Researcher: How does a small protein grip a surface where nonpolar side chains lie among hydroxyls and charges? Covering the greasy parts is favorable, but any polar group buried along with them needs a new partner in place of water. That is the problem at this helix-and-loop site on the ferric uptake regulation protein from Bacteroidales.

The target sequence is: MQEKEVYDYLTAHGVKASVQRVAVMQYLLQQMGHPTVDEIYQALVDHIPTLSKTTVYNTLRLLMEHGVVRMLTIDGKNANFDGVTEPHAHFLCHQCGRIFNIESPSELLAAPPTAPQGFAIETADLYYRGVCPDCLAKQDT

The starting minibinder, 69 residues long, is: PQYRISARAEDDDDEVYVRVEELYGGRWLELDSDDLDDDQRAANRNFALALGVRLDLRRGSPFTRIVTQ

Modeller: The structures and outcomes discussed here are a structural model's predictions, plausible but never checked by measurement. Each candidate is made from the reference, the best design so far, and compared with it. The initial reference is the starting binder, which has no dependable placement on the target.

Researcher: What does R27->Y do in the binder's third strand?

Modeller: It ranks lower than the reference. A positive charge gives way to an aromatic ring, but neither version docks convincingly, so contacts cannot explain the drop.

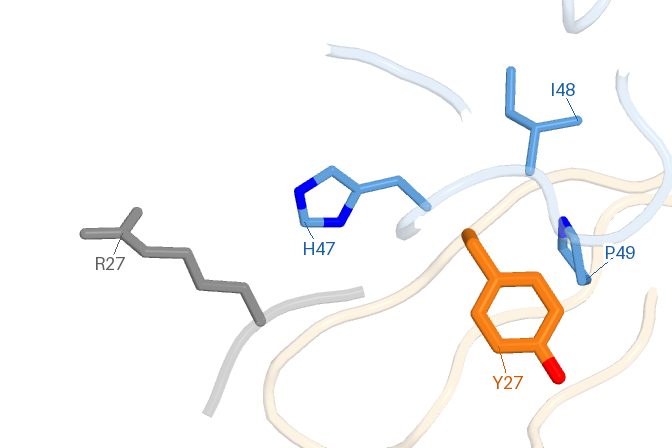
The R27->Y site in superimposed models near target H47, I48 and P49, with the old side chain gray, the new one orange and target residues blue. Each close-up shows one of several predicted models, with close polar atoms joined by dashes; the description keeps to bonds found in a majority of the models.

Researcher: And Y24->E, in the second strand?

Modeller: Computed binding goes down. Glutamate trades a broad ring for a negative charge, though the binder's position is too uncertain, before and after, to say what that changes.

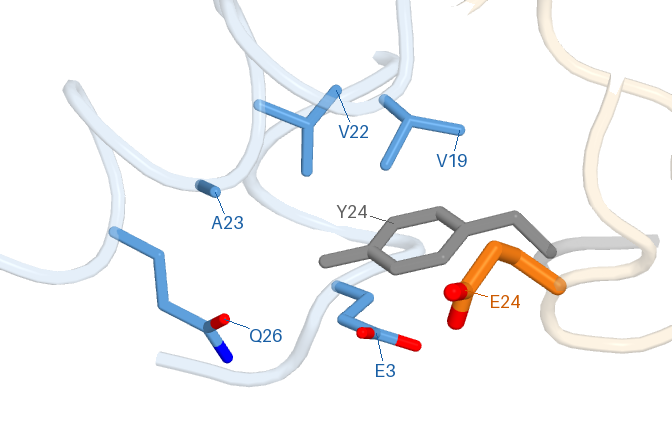
Replacement Y24->E with target E3, V19, V22, A23 and Q26.

Researcher: How does L29->S fare in the third strand?

Modeller: It underperforms in silico. Serine offers much less nonpolar surface than leucine, and the binder still finds no settled position.

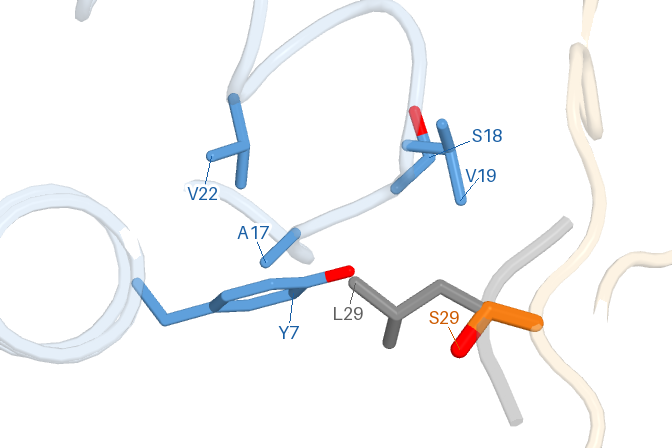
Replacement L29->S with target Y7, A17, S18, V19 and V22.

Researcher: What about L29->Y at the same place?

Modeller: That scores below the reference too, with the docking still unresolved. Neither a small polar side chain nor a large aromatic one improves on leucine.

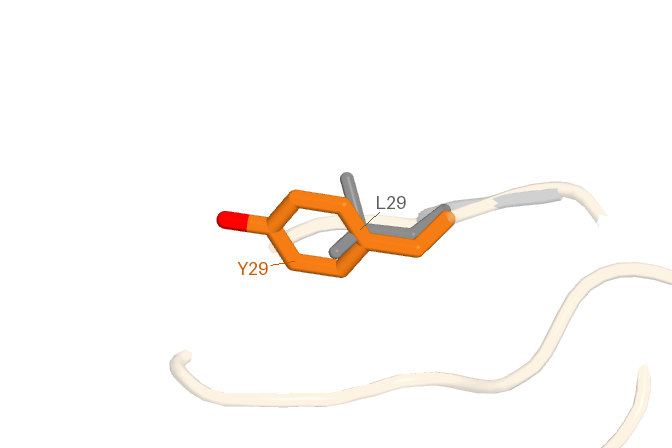
The L29->Y site in superimposed models, with no target residue near enough to draw.

Researcher: What follows from D34->W, in a binder loop?

Modeller: The candidate ranks lower. Tryptophan supplies plenty of surface to bury, but no reliable interface forms, and the cause of the decline is unclear.

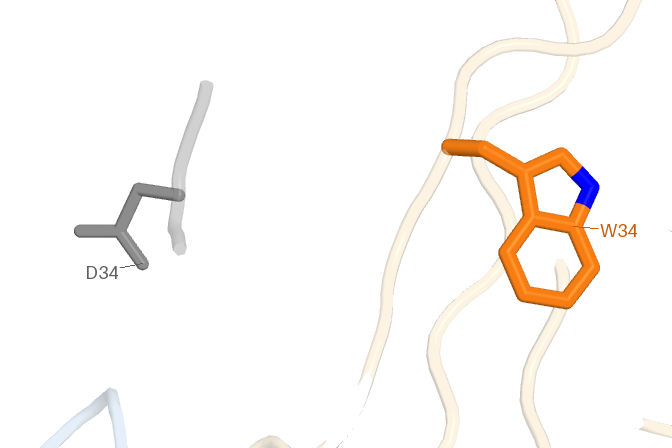
The D34->W site in superimposed models, with no target residue in range.

Researcher: Suppose L29->F comes together with N44->V, in the first helix?

Modeller: Computed binding falls. The pair adds hydrophobic character without settling the binder anywhere, and their effects cannot be separated. The starting design remains the reference.

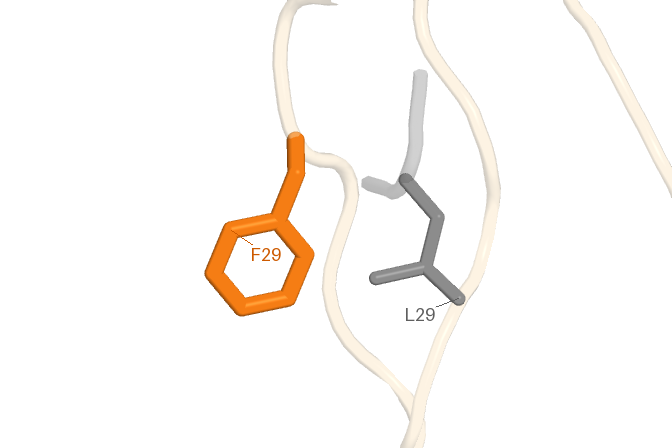
The L29->F site in superimposed models, with no target residue close enough to appear.

Researcher: What does L31->H do, in the loop after the third strand?

Modeller: Computed binding goes up sharply, and this becomes the reference. The binder now has a well-defined position, with H31 resting against target V19 and hydrogen bonding to target T50. Histidine probably suits this mixed spot because its ring can both cover a nonpolar side chain and pair with a hydroxyl. Leucine can only do the former.

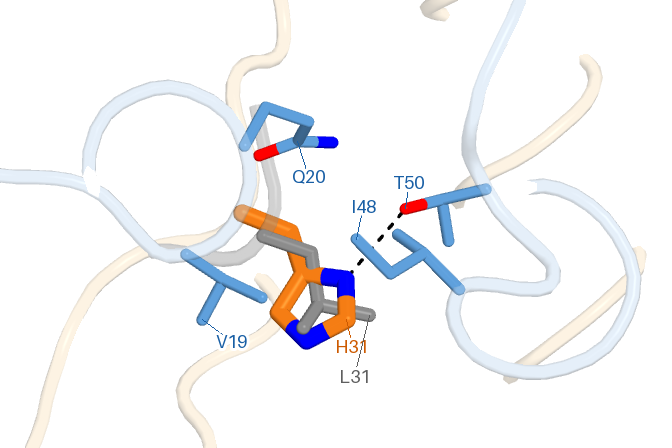
Replacement L31->H with target V19, Q20, I48 and T50.

Researcher: How about E22->L, in the second strand?

Modeller: It scores far below the new reference. Binder E22 only grazes target V19, yet with leucine the defined docking disappears. A nonpolar residue beside a valine sounds sensible, and so faint a contact does not explain the loss.

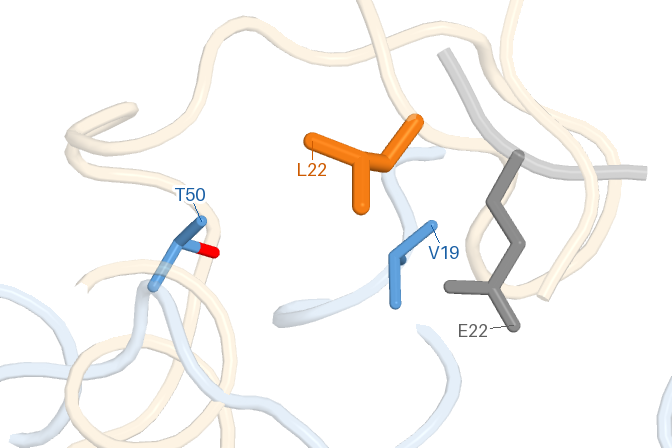
The E22->L site in superimposed models, with target V19 and T50.

Researcher: And N44->Q in the helix?

Modeller: It ranks much lower. Binder N44 just brushes target T50, and extending its amide by one carbon leaves the placement unreliable. The position seems more sensitive than its slight contact suggests.

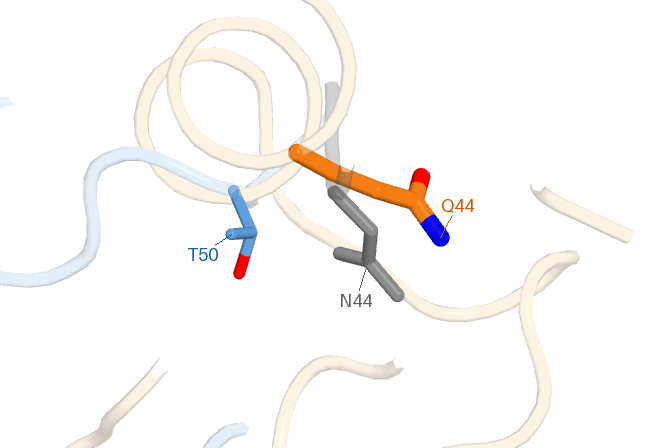
The N44->Q site in superimposed models, with target T50.

Researcher: What happens with G25->T, in the loop between the second and third strands?

Modeller: Computed binding goes down. Either residue makes only glancing contact with target E3, but neighboring binder Y24 gains a hydrogen bond to E3 and loses its packing against target V19. Threonine allows fewer backbone shapes than glycine, so it may shift the loop and cost more in packing than the new bond repays.

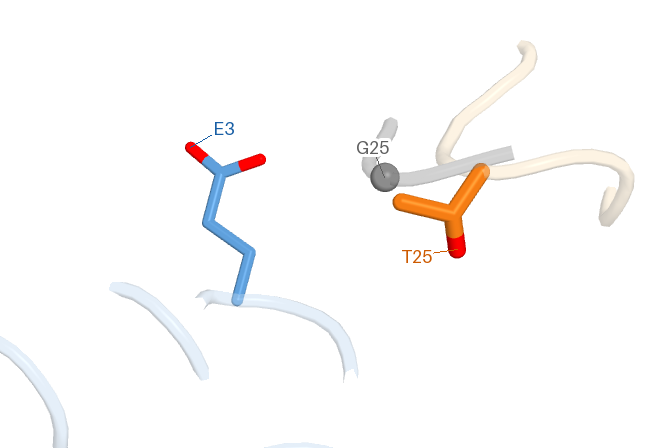
Replacement G25->T with target E3.

Researcher: How does A43->R compare, in the helix?

Modeller: It ranks about level, so the reference stays. Alanine already lies against target T50, and arginine keeps that contact while reaching target S52. The extra reach brings no evident gain.

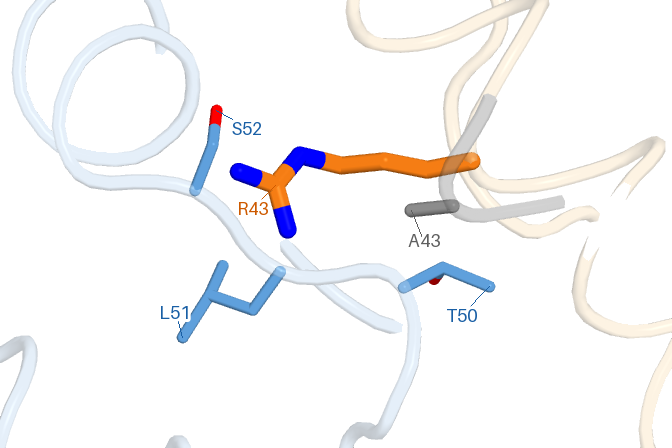
Replacement A43->R with target T50, L51 and S52.

Researcher: What does L29->R do in this reference?

Modeller: It underperforms badly in silico. Binder L29 nestles among target Y7, S18, V19 and V22, whereas with arginine no trustworthy docking remains. This largely nonpolar patch probably resists burying a charge. Since serine and tyrosine also rank lower in the starting design, leucine's size and shape may matter as well.

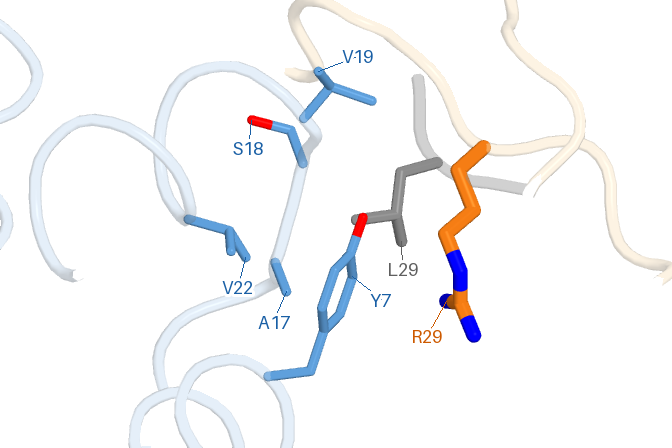
Replacement L29->R with target Y7, A17, S18, V19 and V22.

Researcher: What about E22->Q?

Modeller: Computed binding is essentially unchanged, and the replacement is not kept. Glutamine skims target V19 just as glutamate does, while binder D32 loses its hydrogen bond to target S18 and its packing on target Q20. The charge at binder position 22 appears dispensable, so leucine's trouble more likely lies in its branching or lack of polarity.

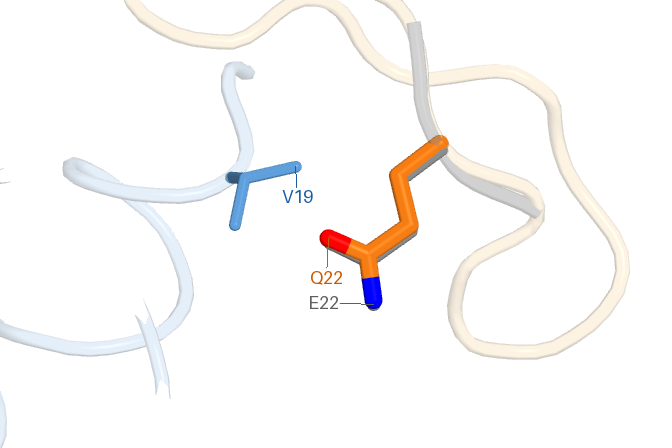
Replacement E22->Q with target V19.

Researcher: How do A43->L and N44->H do together?

Modeller: The pair outperforms the reference in silico, and both are carried forward. Binder L43 keeps alanine's contact with target T50, and H44 packs against that threonine where asparagine hardly reached it. Binder Q40 gives up a hydrogen bond to the T50 backbone. Fuller coverage of T50 may outweigh that loss, but neither replacement can be credited alone.

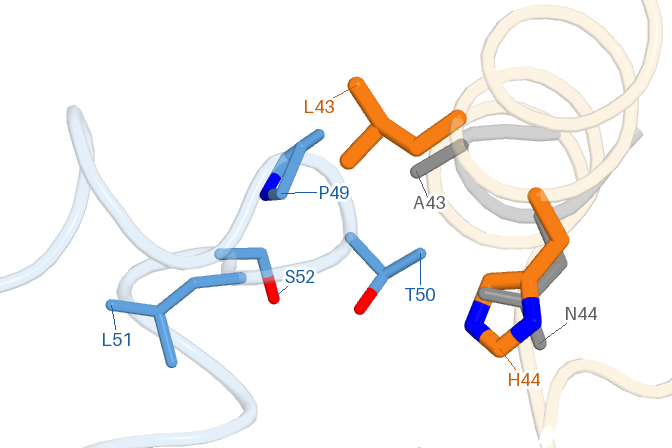
Replacements A43->L and N44->H with target P49, T50, L51 and S52.

Researcher: And D32->E in the loop, combined with F47->I in the helix?

Modeller: Computed binding drops steeply. In the reference, binder D32 hydrogen bonds to target S18 and both packs against and makes a backbone hydrogen bond with target Q20, while binder F47 lies on target P49. The candidate has no dependable placement. A longer acid could overshoot its partner, and isoleucine lacks the flat face that suits a proline ring. Either or both may be responsible.

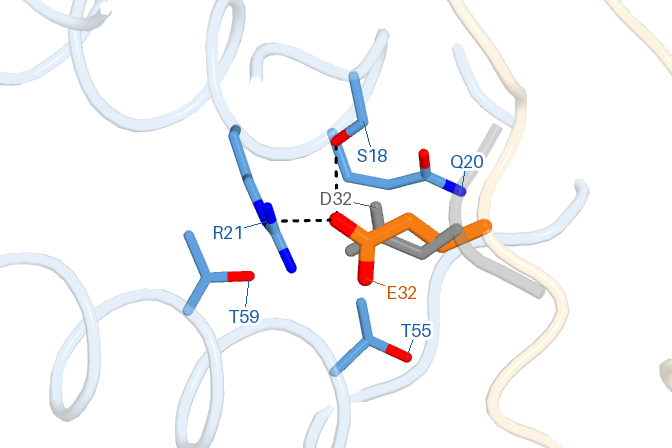
Replacement D32->E with target S18, Q20, R21, T55 and T59.

Researcher: What does D32->R do by itself?

Modeller: It scores below the reference. Backbone hydrogen bonds tie the arginine to target S18 and Q20, but aspartate's side-chain bond to S18 and its packing on Q20 are gone. Binder Y24 picks up a hydrogen bond to target E3, evidently not enough to compensate. A short acid probably fits better here, especially with the positive target R21 nearby.

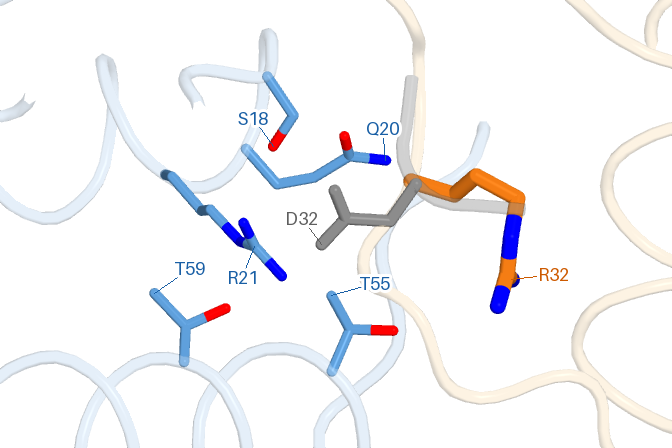
Replacement D32->R with target S18, Q20, R21, T55 and T59.

Researcher: How does E22->Q fare now that the binder carries L43 and H44?

Modeller: This time it ranks higher and becomes the reference. Glutamine packs against target V19, which glutamate only grazes, and binder D32 loses no contacts. A neutral amide may be easier to seat beside valine than a charged carboxylate. Given the earlier tie, the benefit seems to depend on the rest of the binder.

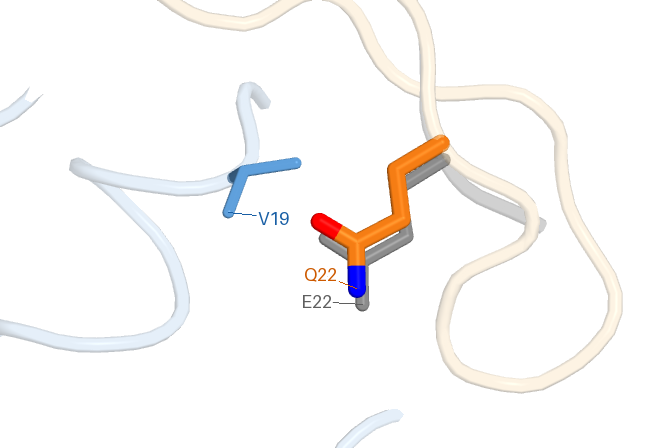
Replacement E22->Q beside target V19.

Researcher: What comes of Y24->I?

Modeller: It underperforms in silico. Tyrosine spans target E3, V19 and V22, while isoleucine keeps E3 and V19 but misses V22. Binder L29 also loses contact with target A17. The long ring likely covers this stretch in a way that a shorter side chain cannot.

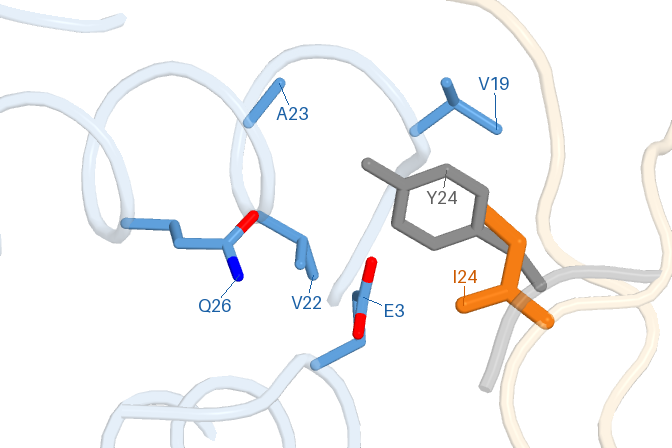
Replacement Y24->I with target E3, V19, V22, A23 and Q26.

Researcher: Which design comes out best overall?

Modeller: The one carrying E22->Q, L31->H, A43->L and N44->H. It ranks far above the start and has a confidently predicted interface.

Its sequence is: PQYRISARAEDDDDEVYVRVEQLYGGRWLEHDSDDLDDDQRALHRNFALALGVRLDLRRGSPFTRIVTQ

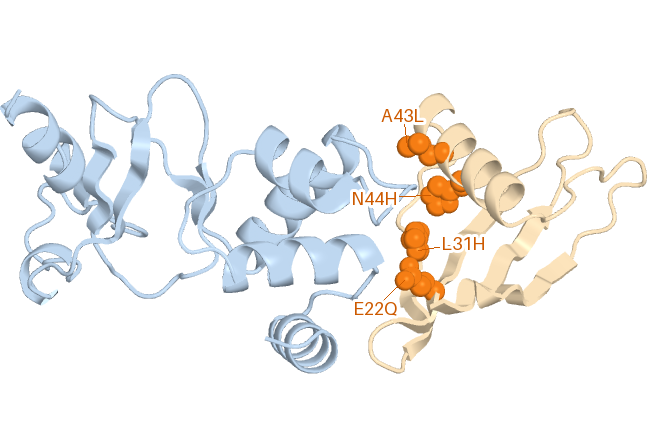
The whole final complex, with the target pale blue, the binder pale orange and side chains that differ from the start as orange spheres.

Researcher: So what does this target want from a binder?

Modeller: The predictions favor close coverage around target V19 and T50, with histidine at binder position 31 linking the two. On the V19 side, they favor neutral, polar glutamine at binder 22, tyrosine at 24 to reach target V22, and leucine at 29 against target Y7, A17 and S18. On the other side, binder L43 and H44, favored as a pair, cover T50, and the ring of binder F47 lies over target P49 and T50.

Polar partners complete the modelled interface. Binder D32 hydrogen bonds to target S18 and Q20 and forms a salt bridge with target R21. Binder E30 bonds backbone to backbone with target V19, and binder Q40 hydrogen bonds to target S52 and T55. Binder R27 rests on target Y7 and pairs with target D8, although it sits near the like charge of target K4.

The predictions argue against arginine at binder 29 or 32, leucine at 22, glutamine at 44, threonine in place of glycine at 25, and giving up the ring at 24. Hydrophobic bulk alone is a poor guide here: they favor side chains that cover the nonpolar patches while leaving nearby polar groups a partner.